The target is a putative DNA-binding helix-turn-helix protein from Candidatus Terasakiella magnetica.

Target sequence: MNKGEFIKIAQFLTGEKEKWLDQMHVLTQISKPHLVSYGKGERDIPNVHALFLRHMYYLLKVYPDLYVDLNVLMRKPVTCDETLPNYKDISQKTALLGKIKSLEQQLRKIHRLSDIDKSNDD

Starting minibinder sequence: MSRRRRRRRRREAIERQIEILEEMLEEAEEELEELENSDDPDEDLIQSIKNLIRVIKLHIRLLRRL

Folding the sequences together gives this model.
């Protein structure tokens, strides 16, 4: 995975450029120094991390309801003391999903411009 | 869109994601073993892959409940 693909995926998953680093850390548990290095192209992204990032990108793009359902379930308390992903930012993921759905609705309106013209003739 | 067709597509998507994650898990466990056995292991990378394995396992578990 090159830095261009990494940046594209990171922006899509986080929806916010300014806080992308913190949000990516929460989503992936990749350290912030490694995330910075991947964005600059200074370090090669491990193959398994690249596969997981592509998986998350596909899931959010194609099956956003499934992505949200997973994140809701992951917010439930874990009694273990392990370093599970912190999903306190689930509201941010919900906001990202809302932005994606709004963009999808806008895209549908664009694709239906000719259909809207036909409907207006009714 | 029919309710049955939407439900079928969701189930098929869930099954596909589980299969992909199981393959990822195997690759991540292999990579972790290689890094832990290396002569000068990158401790931050090792911890990152351990965390990824936990996230992948959690995703598989949750998808099976959906």
């Amino acid at each position: 995975m090159n830095k261009g693909e990494f940046i594209k995926i990171a922006q899509f998953l986080t929806g916010e450029k300014e806080k992308w680093l913190d949000q990516m850390h929460v989503l992936t548990q990749i350290s912030k120094p490694h995330l910075v290095s991947y964005g600059k192209g200074e370090r090669d992204i491990p193959n398994v991390h690249a596969l997981f990032l592509r998986h998350m990108y596909y899931l959010l793009k194609v099956y956003p309801d499934l992505y949200v359902d997973l994140n809701v379930l992951m917010r439930k308390p874990v009694t273990c003391d392990e370093t599970l992903p912190n999903y306190k930012d689930i509201s941010q993921k919900t906001a990202l999903l809302g932005k994606i759905k709004s963009l999808e609705q806008q895209l549908r309106k664009i694709h239906r411009l000719s259909d809207i013209d036909k409907s207006n003739d009714d | 869109m029919s309710r049955r067709r939407r439900r079928r597509r969701r189930r098929e998507a869930i099954e596909r994601q589980i299969e992909i994650l199981e393959e990822m898990l195997e690759e991540a466990e292999e990579e972790l073993e290689e890094l832990e056995n290396s002569d000068d292991p990158d401790e931050d990378l090792i911890q990152s892959i351990k965390n990824l394995i936990r996230v992948i396992k959690l995703h598989i578990r949750l998808l099976r409940r959906l």

All structures and binding effects described here are computed predictions, not experimental measurements.

## Round 1: R61M

Binder R61, on helix 2, has no lasting contact with the target. The R61M variant shows poorer predicted binding than the starting design, which remains the incumbent.

The methionine rests against target L84, so the gain of a nonpolar contact does not explain the result. An exposed methionine may simply suit this position less well than a polar side chain.

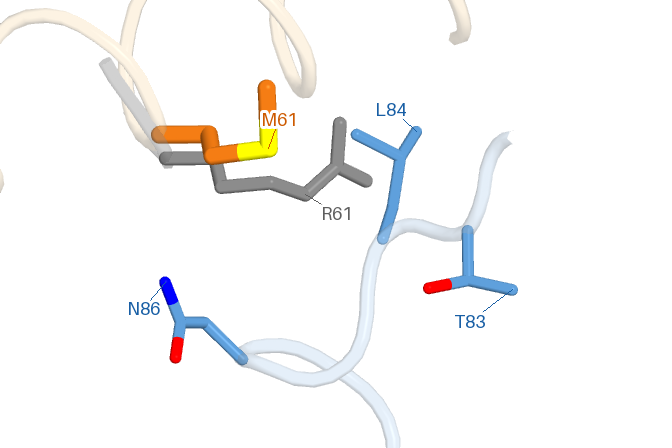
R61M near target T83, L84 and N86, with the old binder laid onto the new pose; the old side chain is gray, the new one orange and the target residues blue. Here and below, any dashes link polar atoms that lie close in one sampled model; a bond that most other predictions lack is treated as absent in the text.

## Round 2: E27Q and H59M

Binder E27, on helix 1, hydrogen-bonds to target N47, while binder H59, on helix 2, sits against target F52, M56 and M74. Versus the incumbent, the double variant is probably a much weaker binder, and it is dropped.

It has no reliable modelled placement on the target. E27Q removes a charge but can still hydrogen-bond, and H59M exchanges a flat ring for a flexible chain. Losing the ring beside target F52 could be costly, but the two effects cannot be separated.

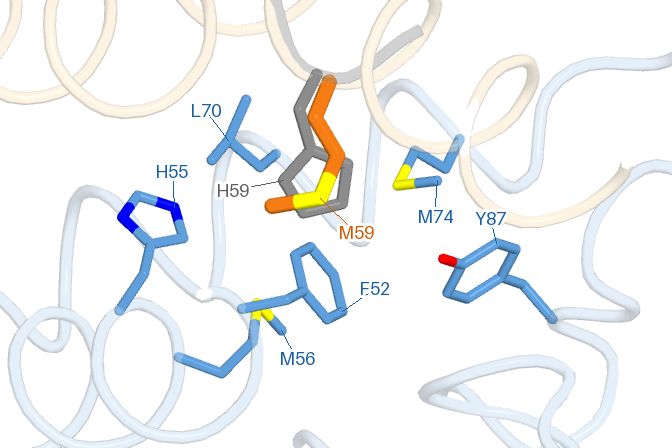
H59M laid onto the earlier design's pose, with target F52, M56, L70 and M74.

## Round 3: E27M and A28V

Both positions are on binder helix 1, where E27 hydrogen-bonds to target N47 and A28 touches target V48. When these substitutions enter the incumbent, predicted binding declines sharply, so neither is kept.

The position of the bound variant is uncertain. Methionine cannot reproduce the glutamate's hydrogen bond, and valine is bulkier than alanine and less favorable in a helix. Either change could be responsible.

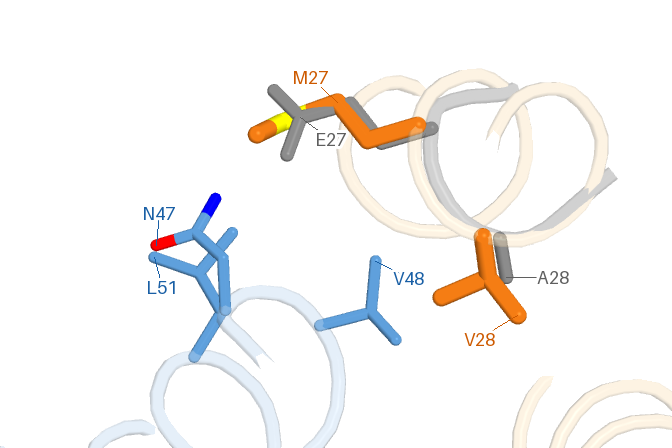
E27M and A28V laid onto the earlier design's pose, with target N47, V48 and L51.

## Round 4: S48G and I56M

On binder helix 2, S48 hydrogen-bonds to target H49 and I56 leans on target F52. With S48G and I56M in place, the binder is expected to bind far worse, and the incumbent stands.

No dependable complex emerges. Glycine removes the hydroxyl and tends to loosen a helix, while methionine replaces a compact, branched contact with a more mobile one. Both are plausible costs.

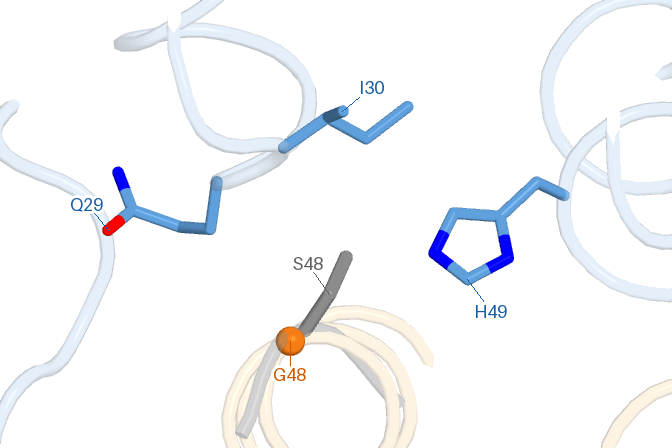
S48G laid onto the earlier design's pose, with target Q29, I30 and H49.

## Round 5: I14W and S48V

Binder I14, on helix 1, meets target L66, and binder S48 supplies the hydrogen bond to target H49. The I14W/S48V variant shows much poorer predicted binding and is set aside.

Its contacts cannot be assigned with confidence. Tryptophan may be too large for the space beside target L66, and valine brings a nonpolar group to a position that had a polar partner.

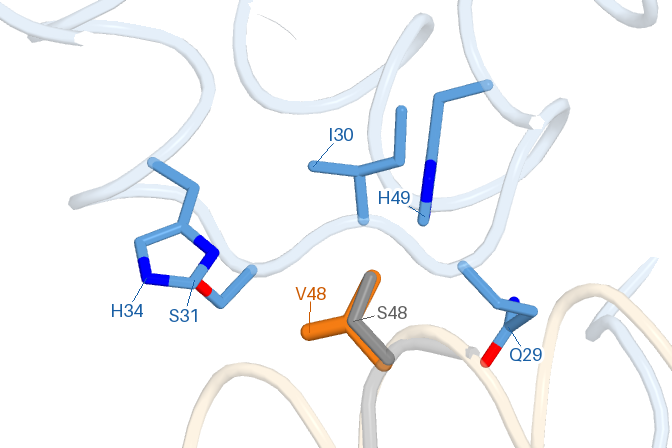
S48V laid onto the earlier design's pose, with target S31, H34 and H49.

## Round 6: L21I and S48G

Binder L21, on helix 1, lies against target H55, and binder S48 again starts from its bond to target H49. Versus the incumbent, this variant is probably far weaker, and it is not retained.

The binder finds no well-defined position. Isoleucine branches closer to the backbone than leucine, which may spoil the fit against the histidine. Every variant so far that strips the polar group from binder position 48 has fared badly, though always with a second substitution that could account for the loss.

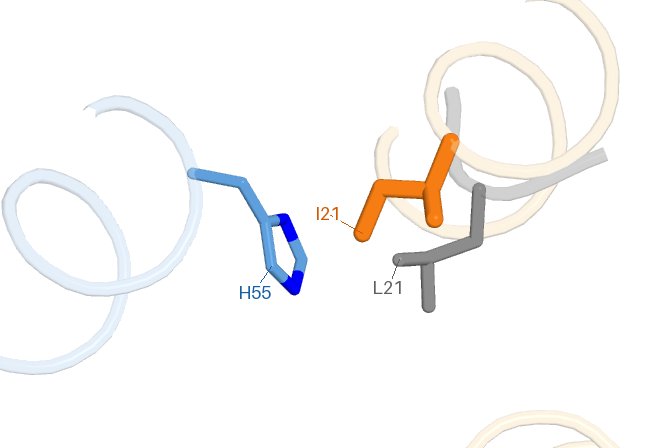
L21I laid onto the earlier design's pose, with target H55.

## Round 7: N51L and I56Q

On binder helix 2, N51 contacts target Q29 and I56 contacts target F52. When N51L and I56Q are introduced, modelled binding falls steeply, leaving the starting design as the incumbent.

The predicted arrangement is too uncertain to interpret. The pair puts a nonpolar group beside a polar loop residue and an amide beside an aromatic ring, so a mismatch at either site is a reasonable guess.

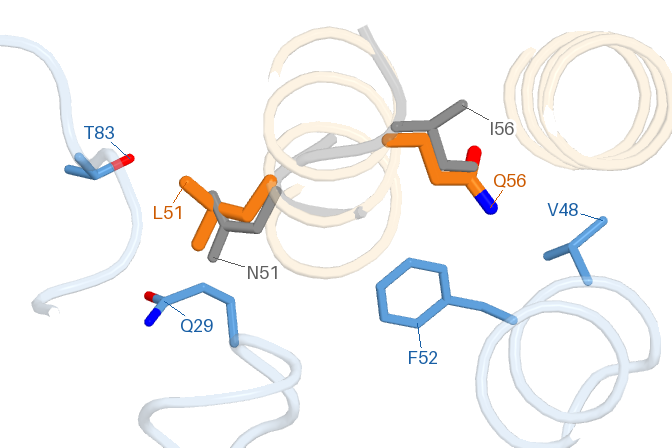
N51L and I56Q laid onto the earlier design's pose, with target Q29, V48 and F52.

## Round 8: E12R and Q17N

On binder helix 1, E12 has no persistent target partner, while Q17 hydrogen-bonds to target H55 and lies against both H55 and L59. With E12R and Q17N in place, the binder is predicted to bind better, and this variant becomes the incumbent.

Binder R12 also stays clear of the target. The shorter N17 still touches target H55, but this model lacks the hydrogen bond and the L59 contact. Elsewhere, binder I49 now meets target V48. A shorter amide might let the helices settle more snugly, or the charge reversal might act indirectly; the contacts do not settle which substitution helps.

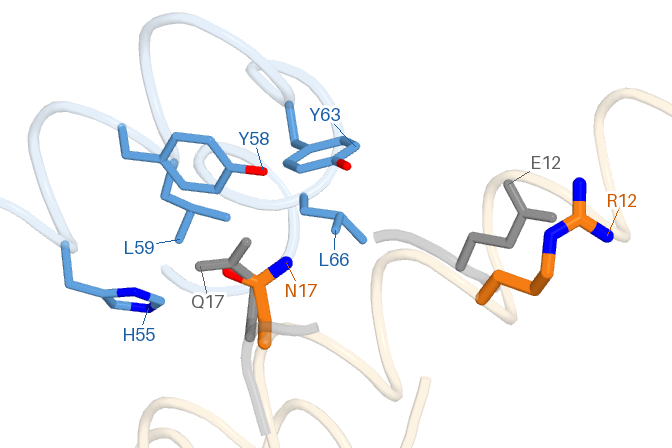
Q17N and E12R, with target H55, Y58, L59 and Y63.

## Round 9: A28R and R54M

Binder A28, on helix 1, touches target V48, whereas binder R54, on helix 2, makes no regular target contact. The A28R/R54M variant shows far poorer predicted binding and is discarded.

It cannot be placed reliably. A long, charged arginine may be hard to accommodate against target V48. Together with round 3, this hints that binder position 28 has little spare room, although neither round changes it alone.

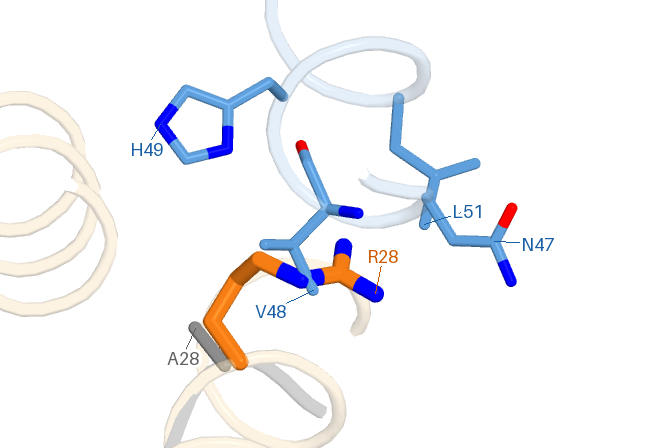
A28R laid onto the earlier design's pose, with target N47, V48 and L51.

## Round 10: L45E

Binder L45, early in helix 2, rests on P46 in a target loop. Versus the incumbent, the L45E variant is probably a much weaker binder, so leucine stays.

No trustworthy binding geometry results. The likely cost is giving up a nonpolar contact with the proline for a charge that, in this sequence background, may not find a partner.

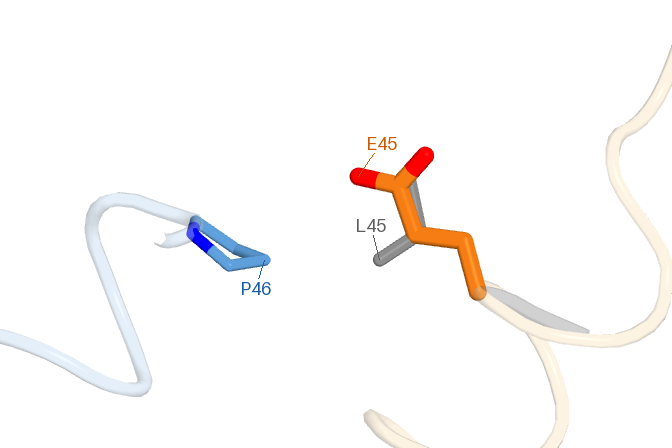
L45E laid onto the earlier design's pose, with target P46.

## Round 11: M24I

Binder M24, on helix 1, sits against L51, F52 and H55 of a target helix. When M24I is introduced, predicted binding improves, and the substitution joins the incumbent.

Binder I24 keeps target L51 and H55, while binder L21 picks up the contact with target F52. A hydrogen bond from binder R16 to target Y63 drops out of this model. Isoleucine is shorter and less flexible than methionine, so it may cover this patch with less loss of freedom and leave room for the neighboring leucine.

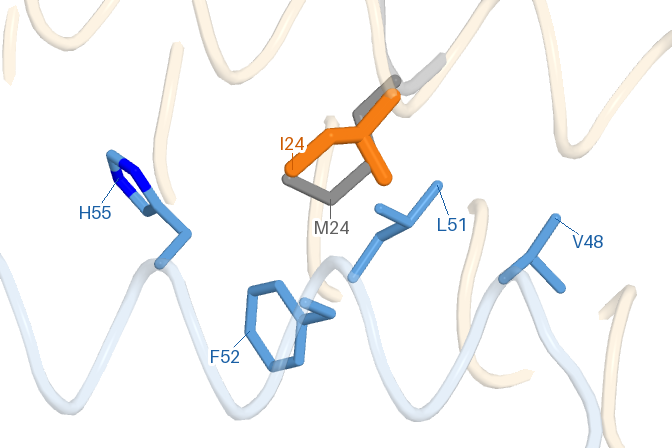
M24I, with target V48, L51, F52 and H55.

## Round 12: L45E and S48D

On binder helix 2, L45 touches target P46 and S48 hydrogen-bonds to target H49. With both replaced by acidic residues, the binder is expected to bind better, and the pair is carried forward.

The binder shifts on the target. Its E45 forms a salt bridge with target R43, while its D48 lies against target I30 and hydrogen-bonds to target H34 and the backbone of S31. Binder N51 gains a hydrogen bond to the target Q29 backbone, and binder L58 and L62 reach target L70 and V68, respectively. In exchange, binder H59 and L62 leave target M74, and binder R10 loses its salt bridge with target D69.

L45E was strongly unfavorable by itself in round 10. Aspartate at binder position 48 may anchor a placement in which the glutamate can reach target R43. However, S48D is not tested alone, and M24I has also arrived since that round.

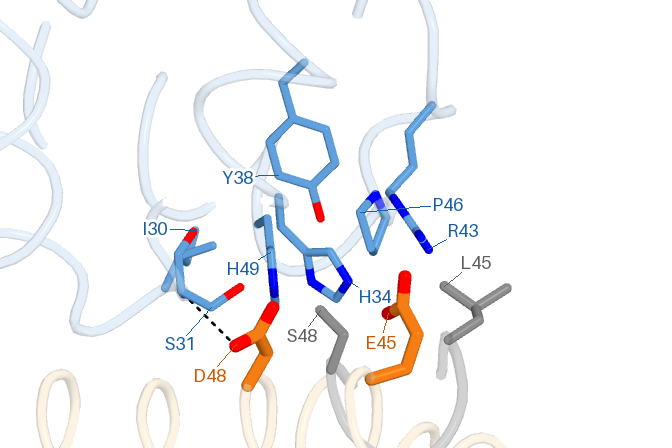
S48D and L45E, with target I30, S31, H34 and R43.

## Round 13: L66H

The binder's terminal residue, L66, lies just beyond helix 2 and touches the target's own L66. The L66H variant shows poorer predicted binding and is not adopted.

The histidine holds no stable contact. Binder L58 loses target L70, and binder L62 moves from target V68 to L70. The terminal leucine appears to help seat this end of the helix on a nonpolar surface, a job the more polar ring may do less well.

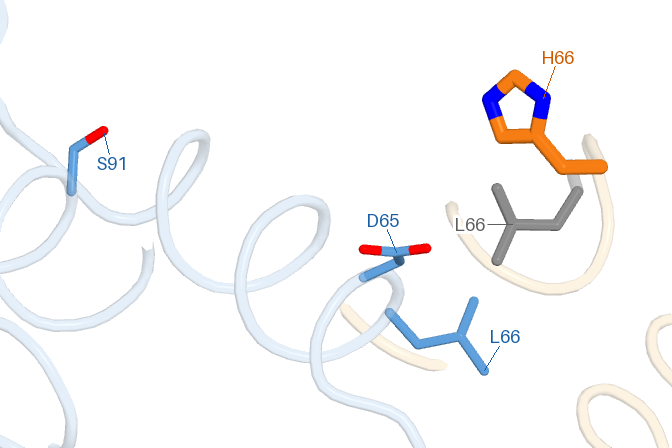
L66H, with target D65, L66 and S91.

## Round 14: R61Q

Binder R61 still has no consistent partner on the target. Versus the incumbent, the R61Q variant is probably about as good a binder, and arginine is retained.

The glutamine only grazes target D81 and L84, and binder V55 gains a contact with target L70. The positive charge therefore seems dispensable here. The comparison with round 1 suggests a preference for a polar residue, although the two backgrounds differ.

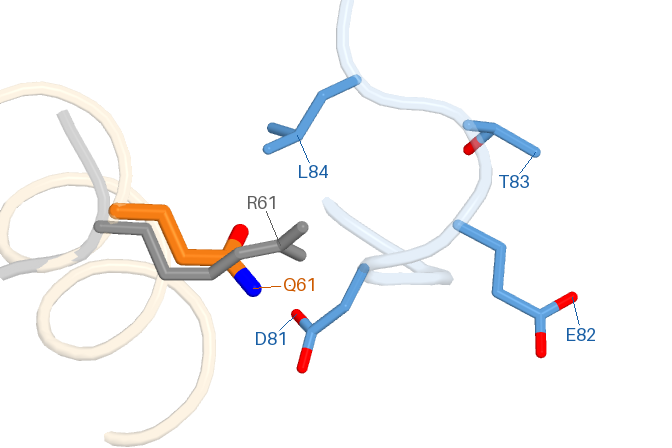
R61Q, with target D81, E82, T83 and L84.

## Round 15: L66N

Binder L66 provides the leucine-to-leucine contact with target L66. When L66N is introduced, predicted binding declines sharply, and the incumbent is unchanged.

The asparagine does not engage the target, and the binder shifts, parting its L58 from target L70 and its L62 from target V68. As with histidine, removing the terminal leucine seems to unsettle its neighbors, and a small amide offers even less nonpolar surface in return.

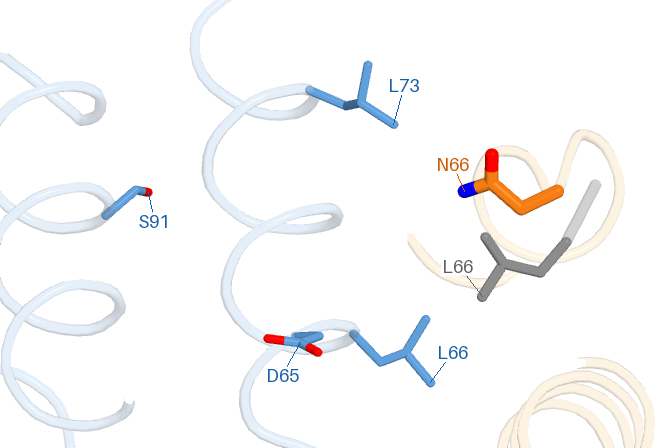
L66N, with target D65, L66 and L73.

## Round 16: N51D and L66Y

Binder N51 lies against target Q29 and hydrogen-bonds to its backbone, while binder L66 meets target L66. With N51D and L66Y in place, the binder is predicted to bind far worse, and both are rejected.

The tyrosine touches target L66 and D69 and hydrogen-bonds to the latter, and binder N17 gains target L59. However, binder D51 only brushes target Q29, binder D48 loses target I30 and the S31 backbone bond, and binder L58 loses target L70. Aspartate lacks asparagine's hydrogen-bond donor and adds a negative charge a helical turn from binder D48, which could disrupt the hold on the target loop. The tyrosine may also contribute to the loss.

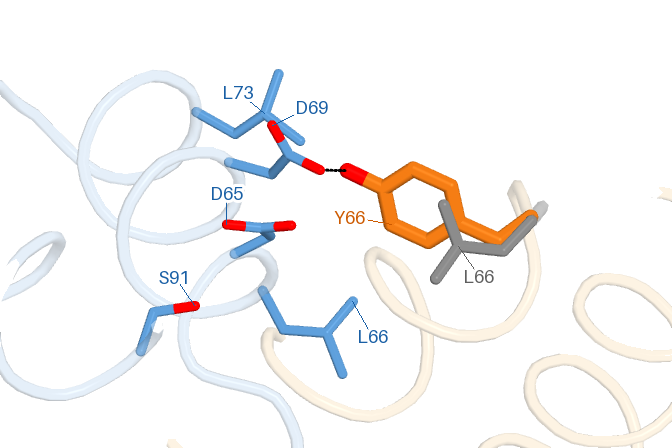
L66Y, with target D65, L66, D69 and L73.

## The resulting design

The best design is the incumbent from round 12, which carries E12R, Q17N, M24I, L45E and S48D. It is predicted to bind far better than the start, with a confidently modelled interface.

Final sequence: MSRRRRRRRRRRAIERNIEILEEILEEAEEELEELENSDDPDEDEIQDIKNLIRVIKLHIRLLRRL

Its model includes hydrogen bonds from binder N17 to target H55 and from binder R16 to target Y63, as well as contact between binder I24 and target F52. Their absence in earlier rounds should therefore be read cautiously.

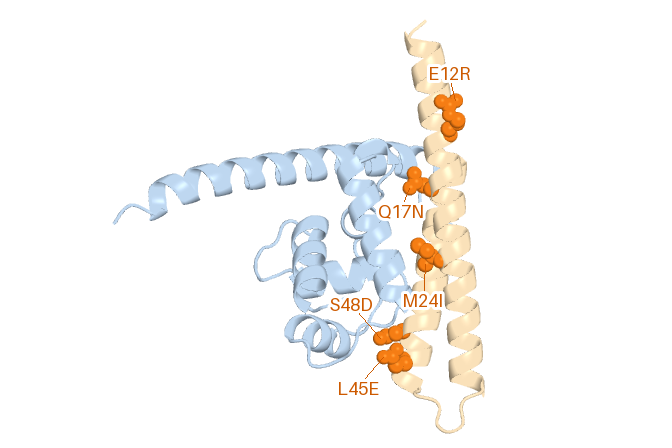
The whole final complex, with the target pale blue, the binder pale orange and the side chains that differ from the start as orange spheres.

## What this target wants

The predictions favor a largely nonpolar center against the target helix bearing V48, L51, F52 and H55. Binder I20, L21, I24 and A28 cover it from helix 1, and I49, L52, V55, I56 and H59 from helix 2. Isoleucine is preferred to methionine at binder position 24. Alanine at 28 and histidine at 59 are the prudent choices, although the evidence comes only from paired substitutions.

At one edge, the models favor polar partners: binder E45 for target R43, binder D48 for target H34 and the S31 backbone, and the amide of binder N51 for the target Q29 backbone. The two acidic residues are best kept together. At the other edge, they favor binder L58, L62 and L66 against target L70, V68 and L66, with binder I14 also covering target L66 and binder R10 paired with target D65. Binder R12 and N17 are supported as a pair, and position 61 accepts arginine or glutamine.

The predictions argue against L45E on its own, methionine at binder position 61 and polar replacements for the terminal leucine. More tentatively, they disfavor glycine or valine at binder position 48, added bulk at 14 or 28, and losing the amide at 51.